The starting design is a nanobody that rests against a largely helical surface of its target, the enterocin A immunity protein from Streptococcus.

Target sequence: MSALKWFSGGKNRKKEAVRILDLLIASHAQGYNQSQHFIKVLHQYQDELQSNGTSVPLIISRINVELASVLKEGKITVTPQESDYLKQLRAVSNIRYGY

Starting nanobody: EVQLLESGGGLVQAGDSLRLSCAASGRTSLLRAMGWFRQAPGKEREFVAAIRLGDGSTYYADSVKGRFTISRDNAKNTVYLQMNSLKPEDTAIYYCAAAEPRDLGLFTDPSLIAYWGQGTQVTVSS

Backbone model:
Amino acid sequence: MSALKWFSGGKNRKKEAVRILDLLIASHAQGYNQSQHFIKVLHQYQDELQSNGTSVPLIISRINVELASVLKEGKITVTPQESDYLKQLRAVSNIRYGY
Amino acid sequence: EVQLLESGGGLVQAGDSLRLSCAASGRTSLLRAMGWFRQAPGKEREFVAAIRLGDGSTYYADSVKGRFTISRDNAKNTVYLQMNSLKPEDTAIYYCAAAEPRDLGLFTDPSLIAYWGQGTQVTVSS
Repeated sequence: MSALKWFSGGKNRKKEAVRILDLLIASHAQGYNQSQHFIKVLHQYQDELQSNGTSVPLIISRINVELASVLKEGKITVTPQESDYLKQLRAVSNIRYGY
Repeated sequence: EVQLLESGGGLVQAGDSLRLSCAASGRTSLLRAMGWFRQAPGKEREFVAAIRLGDGSTYYADSVKGRFTISRDNAKNTVYLQMNSLKPEDTAIYYCAAAEPRDLGLFTDPSLIAYWGQGTQVTVSS
């Protein structure tokens, strides 16, 4: 019952990005070669998204660029599921504007 | 790594109270939520209560609302479960749980929990 609430929304770009980041964190925290740096970065992005400052689409777009650098420079290994979550997060940043 | 150590379990009579404690140690700075699950004989591990460490907001399973209270001592990295008006159906092994995701909704799914304690037995006789 309560799980259905988690999949009903597309109303709020911020909520979707925060939800995806939570799933990434949950999956990575259980992983064999978890990176505390990666988890810390993901938490920092959630904090930024929850603030009432900058435009959410611009924040998400920057987050996606920064995550690519974090993974490469930290040599962080992600699972196929985590790769899919990252793909979903990129899709949020590609949301059509002006409709 | 994070280690979780439960205490406070025991044998009590129906209607009694118990307080469980869970102390977290190790790399605790990234934890965002802590809480409790329980497992009765022959049943699946089920969610009991959770607390968000940042703002103290709480979430309870319907079966324990009004009887159980979760709280946290930030200075000690410890959470407590005050269990009042205990019933025989509360008999279970109680497990402390900790997670890095901030959403308490995810805390209700045991497959998304990052860290578990070893459990403490609570037995409520009628």

Residues are numbered sequentially along each chain, without an antibody numbering scheme. The structures are models, and every reported effect on binding comes from calculation rather than experiment.

From the nanobody's CDR1, Arg27 and Leu30 lie against the target's Gln36–Lys40 stretch, and Arg32 meets its His43. CDR3 covers the target from Asp22 to Gln30, through packing and backbone hydrogen bonds, and also reaches its Ile39, His43 and Asp47.

## Candidate 1: L30Q

The nanobody's Leu30 packs against Gln36, Ile39 and Lys40 of the target. With L30Q, computed binding goes down sharply, and no reliable pose emerges. Glutamine is similar in size but polar, so this patch probably needs a hydrophobic partner.

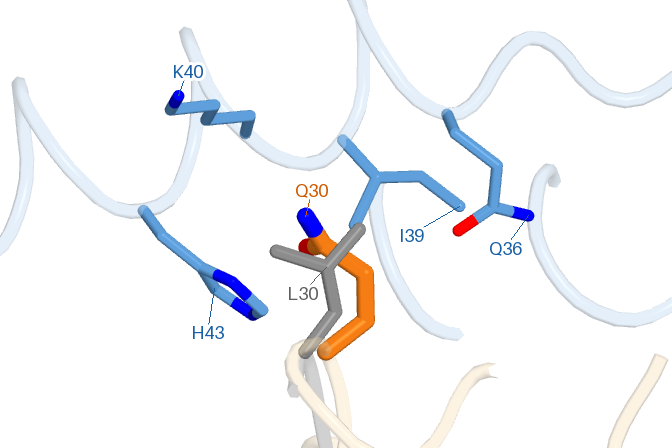
L30Q overlaid on the earlier pose near Gln36, Ile39 and Lys40, with the old side chain gray, the new one orange and target residues blue. Dashes in these pictures mark polar contacts in a single prediction; a bond that most other predictions lack is treated as absent in the text.

## Candidate 2: S57N and E100Y

Ser57 in CDR2 has no consistent target contact, while Glu100 in CDR3 packs against the target's Ala29 and Ile39 and bonds to His43 through a backbone hydrogen bond. Computed binding goes up, and both mutations enter the working design.

Asn57 remains off the interface. Tyr100 keeps the glutamate's contacts, adds packing against His43 and hydrogen-bonds to the target's Gln36, although the nanobody's Arg102 loses a salt bridge and Ile113 a hydrogen bond. A ring plausibly suits this partly nonpolar surface better than a carboxylate, but this pair alone cannot assign credit.

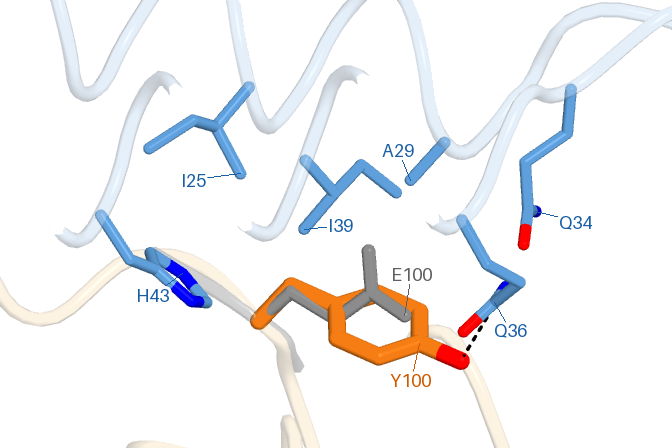
E100Y beside the target's Ala29, Gln36, Ile39 and His43.

## Candidate 3: L112F

Leu112 in CDR3 rests on the target's Ala26. L112F is predicted to be tolerated, without a gain, and is not kept. Phenylalanine rests on the same alanine, so its extra bulk apparently finds nothing more to cover.

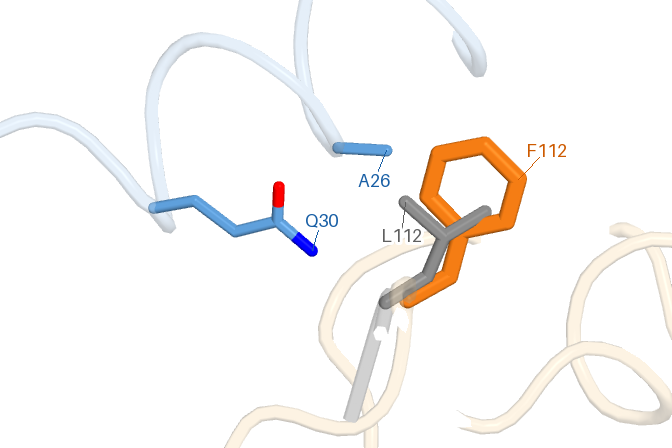
L112F near the target's Ala26 and Gln30.

## Candidate 4: R32K and S111N

In the working design, Arg32 packs against the target's His43 and forms a salt bridge with Asp47, while Ser111 makes a backbone hydrogen bond to the target's Gln30. Computed binding holds steady, and neither mutation is adopted.

Asn111 preserves the backbone bond. Lys32 keeps the packing and positive charge but not the salt bridge, which may be dispensable or offset by new contacts elsewhere.

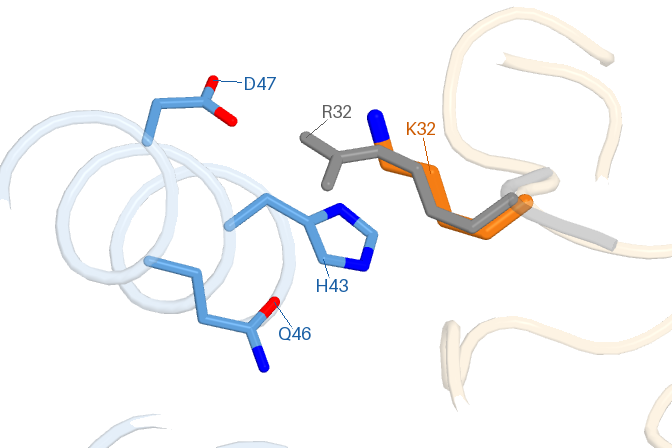
R32K beside the target's His43, Gln46 and Asp47.

## Candidate 5: R32W

Tryptophan now replaces Arg32, the partner of the target's His43 and Asp47. The mutation is predicted to be damaging and is dropped. Trp32 packs against His43 and hydrogen-bonds to it, but the salt bridge disappears. A rigid, neutral ring seems a poor substitute for a flexible cation near an aspartate.

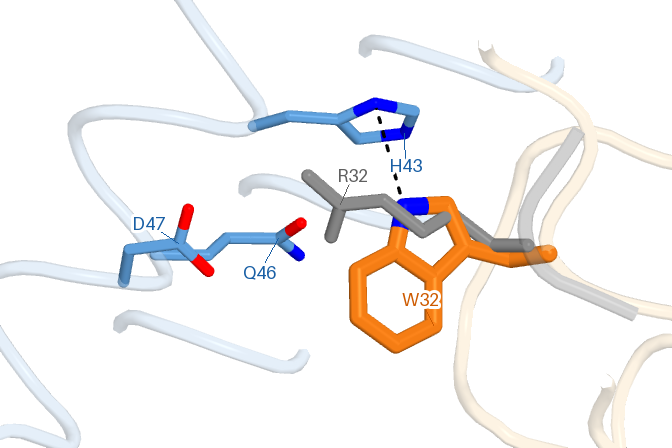
R32W with the target's His43, Gln46 and Asp47.

## Candidate 6: A33I

Ala33 in CDR1 makes no steady contact with the target. A33I is predicted to be advantageous and joins the working design.

Ile33 stays off the target too, but the nanobody's Leu30 regains packing against Ile39, and its Arg32 gains a hydrogen bond to Gln46. The backbone bond to the target's Gln30 passes from Ser111 to Ile113. The effect is presumably indirect, perhaps through firmer support of the loops.

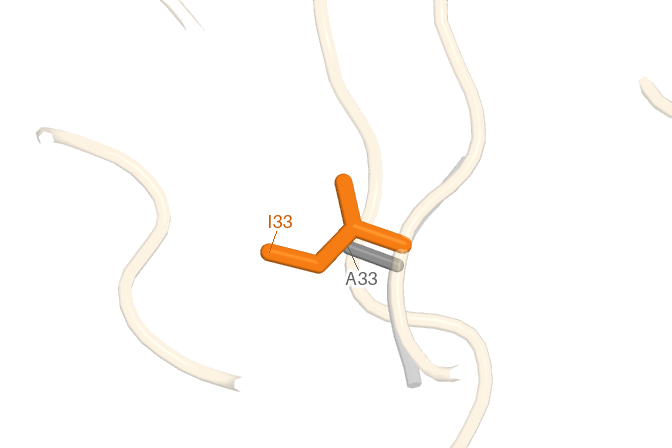
A33I, with no target residue close enough to draw.

## Candidate 7: L30W

L30W enlarges the leucine that sits against the target's Gln36, Ile39 and Lys40. Computed binding goes down steeply, and the mutation is discarded. The complex cannot be modelled with confidence, suggesting that hydrophobicity is not enough and the ring is too large.

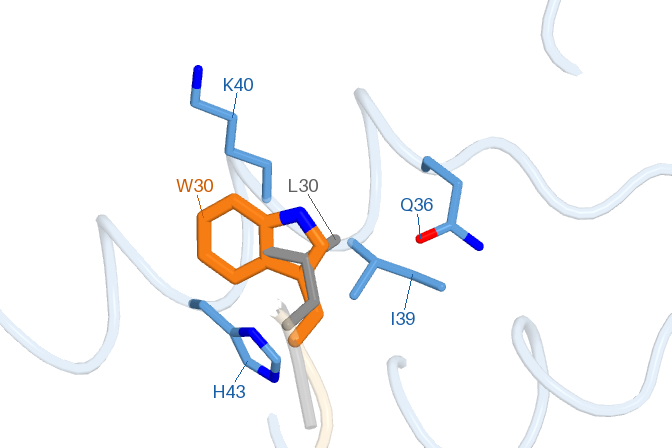
L30W near the target's Gln36, Ile39, Lys40 and His43.

## Candidate 8: R32D

R32D reverses the charge of a residue that now engages the target's His43, Gln46 and Asp47. It is predicted to be severely damaging and is rejected. No dependable pose is found, probably because the short aspartate loses arginine's reach and brings a like charge toward Asp47.

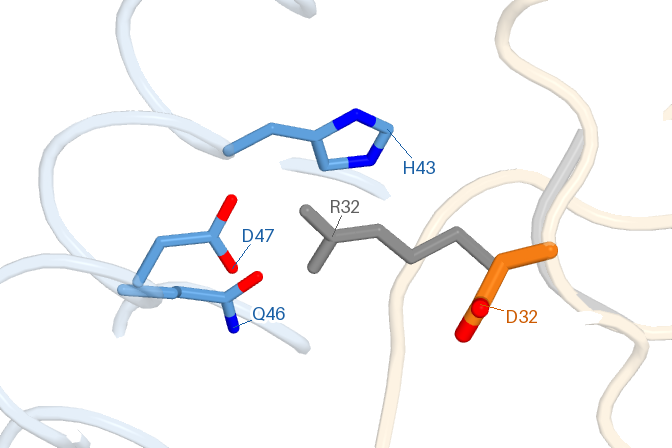
R32D overlaid on the earlier pose beside the target's His43, Gln46 and Asp47.

## Candidate 9: L30G

L30G removes the side chain that covers the target's Gln36, Ile39 and Lys40. Computed binding goes down by a wide margin, so leucine stays. Gly30 only grazes the target's His43. With polar, larger and smaller replacements all faring badly, the site appears to need a medium-sized hydrophobic group.

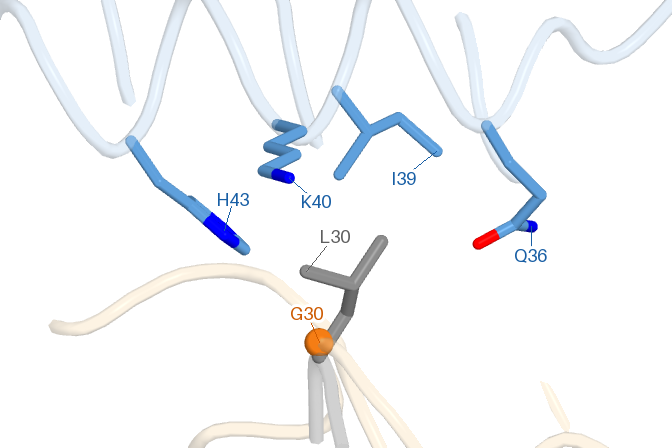
L30G with the target's Gln36, Ile39, Lys40 and His43.

## Candidate 10: R27K and Y100R

The nanobody's Arg27 only brushes the target's Gln36, whereas Tyr100 contacts Ala29, Gln36, Ile39 and His43. The pair is predicted to be highly damaging and is set aside. No trustworthy pose remains. Placing a charge where the ring packed is the likelier cause, though the mutations are not separated.

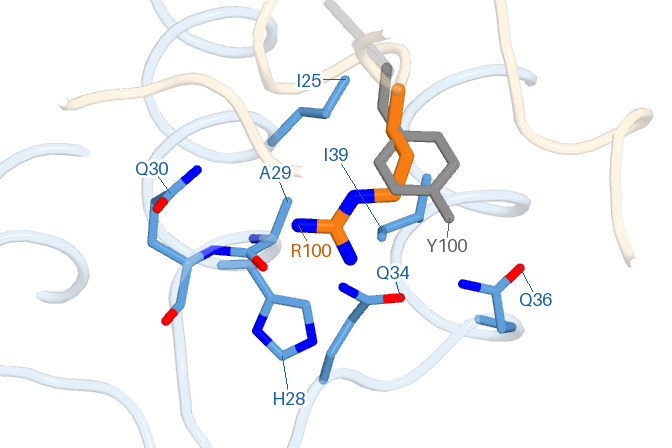
Y100R overlaid on the earlier pose near the target's Ala29, Gln36 and Ile39.

## Candidate 11: Y100T and L112I

These mutations alter Tyr100, which lies across the target's Ala29, Ile39 and His43, and Leu112, which covers its Ala26. Computed binding goes down greatly, and neither is kept.

Thr100 retains only the backbone bond to His43. Ile112 leaves Ala26 and makes a backbone bond to the target's Gln30, while the nanobody's Arg32 loses Gln46 and Asp47. Lost packing at either mutated position could be responsible.

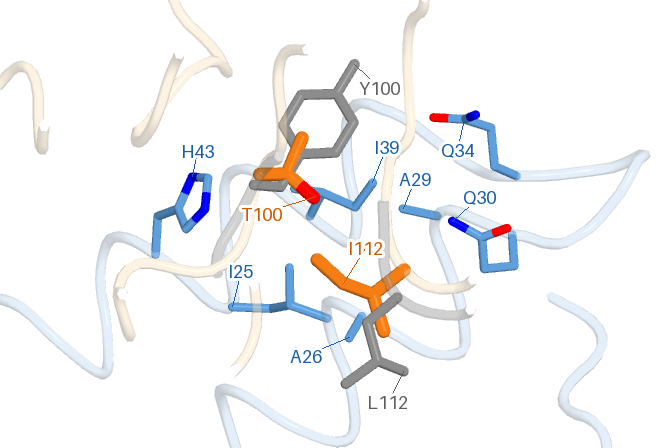
Y100T and L112I near the target's Ala26, Ala29, Ile39 and His43.

## Candidate 12: P101R and L112I

Pro101 in CDR3 packs against the target's Asp22, Ile25 and Ala26, the last shared with Leu112. This combination is predicted to be strongly damaging and is not carried forward. Its pose is uncertain. Arginine may be too long and polar for this spot, but L112I also appears in the previous candidate and may share the blame.

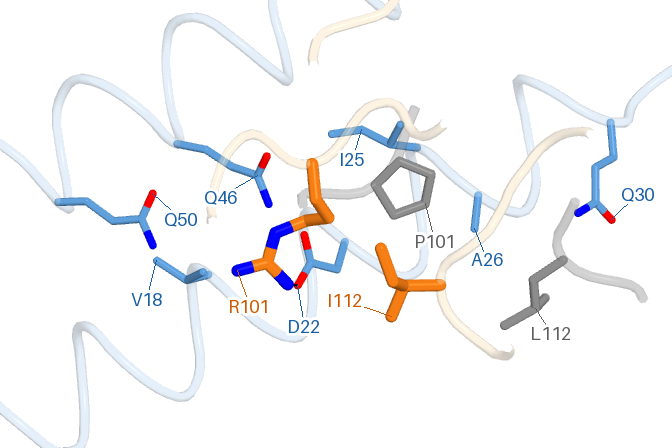
P101R and L112I near the target's Asp22, Ile25 and Ala26.

## Candidate 13: N57S

N57S restores the original serine in place of Asn57, which has no lasting target contact. Computed binding is essentially unchanged, and the working design keeps asparagine. Serine also stays clear of the target, which suggests that E100Y supplied the gain in candidate 2.

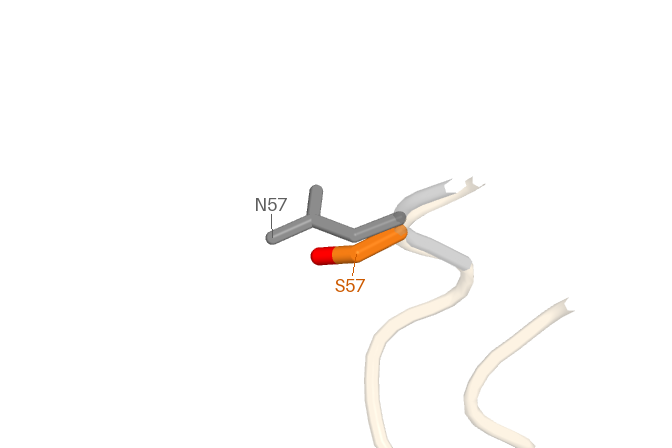
N57S, with no target residue within drawing range.

## Candidate 14: R102S

Arg102 in CDR3 makes a backbone hydrogen bond to the target's Asp22 and packs against Gln50. R102S is predicted to be tolerated but offers no improvement, so arginine stays. Ser102 keeps the backbone bond and gives up Gln50, implying that the long side chain is optional.

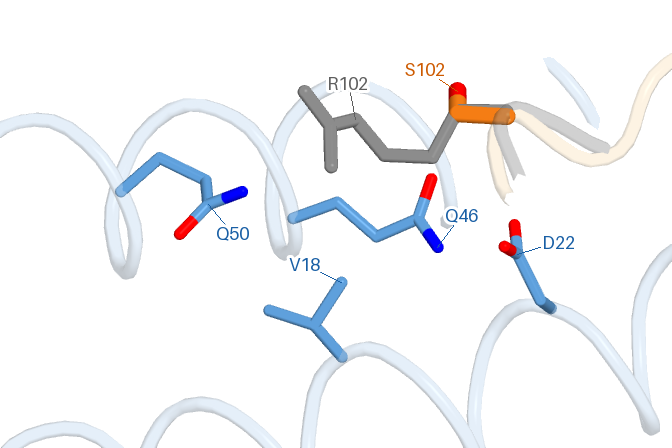
R102S among the target's Val18, Asp22, Gln46 and Gln50.

## Candidate 15: R102I

Isoleucine next replaces Arg102 beside the target's Asp22 and Gln50. Computed binding goes down drastically, and the candidate is abandoned. No convincing pose is obtained. Since serine is accepted, lost charge is an unlikely explanation; branching next to the backbone may instead disturb the loop.

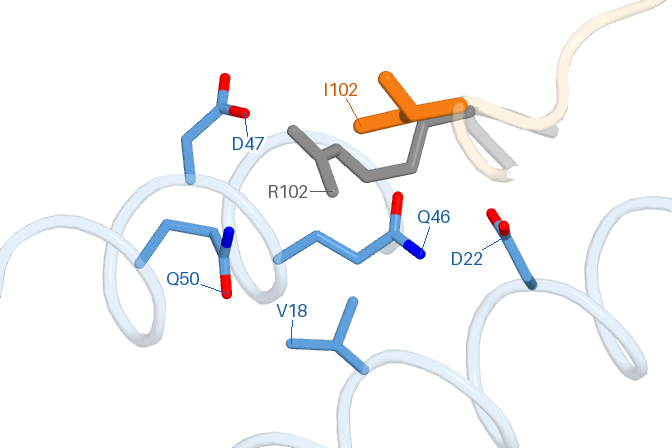
R102I overlaid on the earlier pose near the target's Asp22, Gln46 and Gln50.

## Candidate 16: R102F

R102F tests an aromatic ring in place of the same arginine, which contacts the target's Asp22 and Gln50. It is predicted to be damaging, though less so than isoleucine, and is not retained. Phe102 preserves both contacts, so they do not explain the decline. These mostly polar surroundings may disfavor hydrophobic side chains.

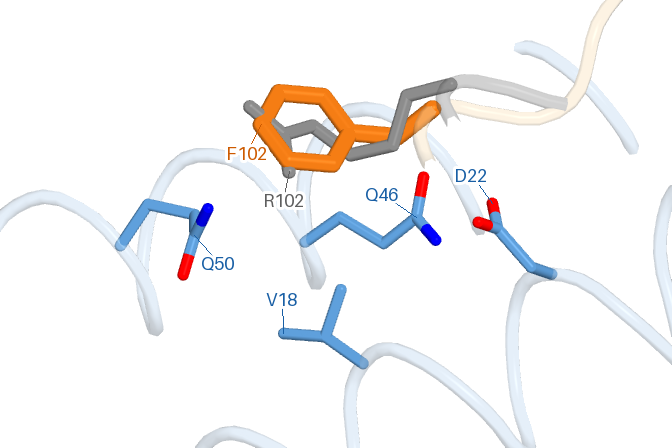
R102F with the target's Val18, Asp22, Gln46 and Gln50.

## Candidate 17: P101I

P101I replaces the proline lying against the target's Asp22, Ile25 and Ala26. Computed binding goes up, and the mutation becomes part of the working design.

Ile101 packs against Asp22 and Ala26 but no longer Ile25. The nanobody's Leu112 now reaches the target's Leu23, and Ser111 recovers its backbone bond to Gln30. Removing proline's constraint while staying hydrophobic may let CDR3 settle more closely along the helix.

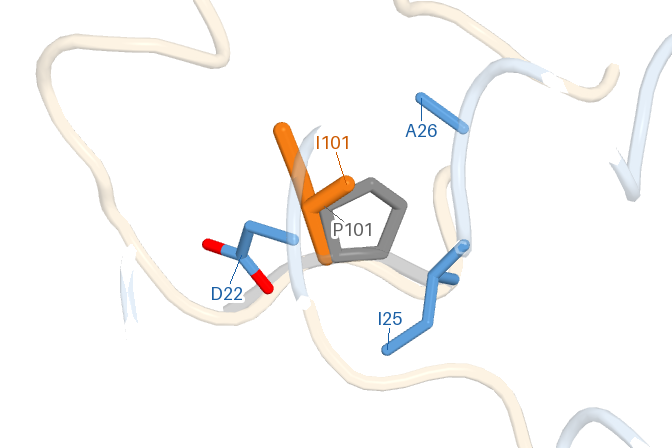
P101I beside the target's Asp22, Ile25 and Ala26.

## Candidate 18: R32Y and Y115F

The nanobody's Arg32 engages the target's His43, Gln46 and Asp47, while Tyr115 hydrogen-bonds to Gln34 in a target loop. Computed binding goes down, leaving the working design as it was.

Tyr32 keeps only the His43 packing, and Phe115, lacking a hydroxyl, loses Gln34. The nanobody's Arg102 takes over the bonds to Gln46 and Asp47, apparently without compensating fully. Either mutation could account for the decline.

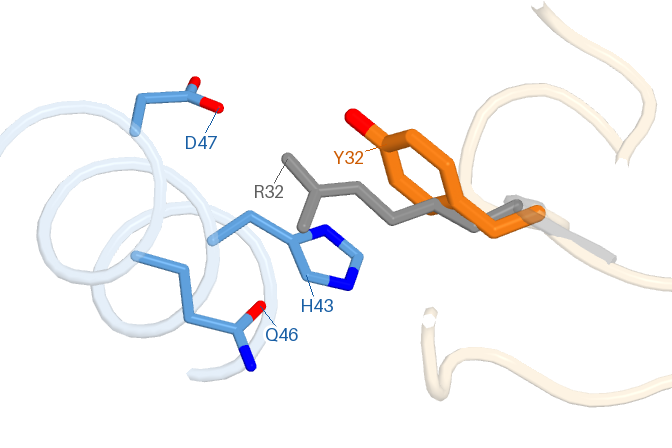
R32Y beside the target's His43, Gln46 and Asp47.

## The resulting design

The best design is candidate 17, carrying A33I, S57N, E100Y and P101I. Its interface is modelled with confidence, and its predicted binding is far better than the starting nanobody's.

Final sequence: EVQLLESGGGLVQAGDSLRLSCAASGRTSLLRIMGWFRQAPGKEREFVAAIRLGDGNTYYADSVKGRFTISRDNAKNTVYLQMNSLKPEDTAIYYCAAAYIRDLGLFTDPSLIAYWGQGTQVTVSS

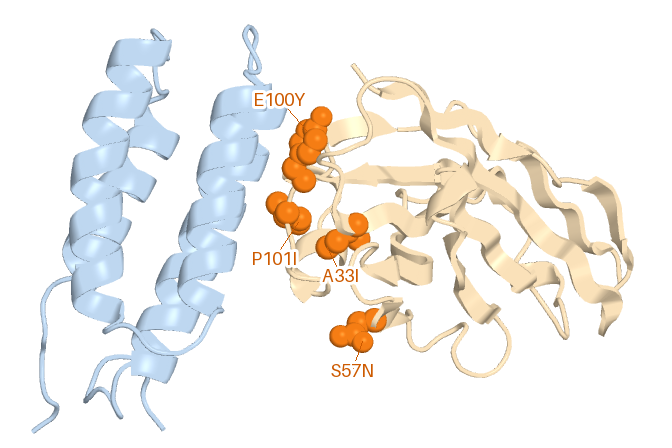
The final complex, with the target pale blue, the nanobody pale orange and the changed side chains as orange spheres.

## What the target wants

The predictions favor leucine at nanobody position 30, against the target's Gln36, Ile39 and Lys40, and tyrosine at 100, spanning its Ala29, Ile39 and His43. Position 32 does best with a long, positive side chain near the target's His43 and Asp47. Isoleucine at 101 and leucine or phenylalanine at 112 cover the target's Ala26, while CDR3 backbone hydrogen bonds hold its Asp22 and Gln30. Isoleucine at 33 appears to help indirectly, and 102 accepts arginine or serine.

The predictions argue against polar, bulky or absent side chains at 30, acidic or aromatic ones at 32, and hydrophobic ones at 102. Arginine or threonine at 100, arginine at 101 and isoleucine at 112 also look unfavorable, although each was tested only alongside another mutation.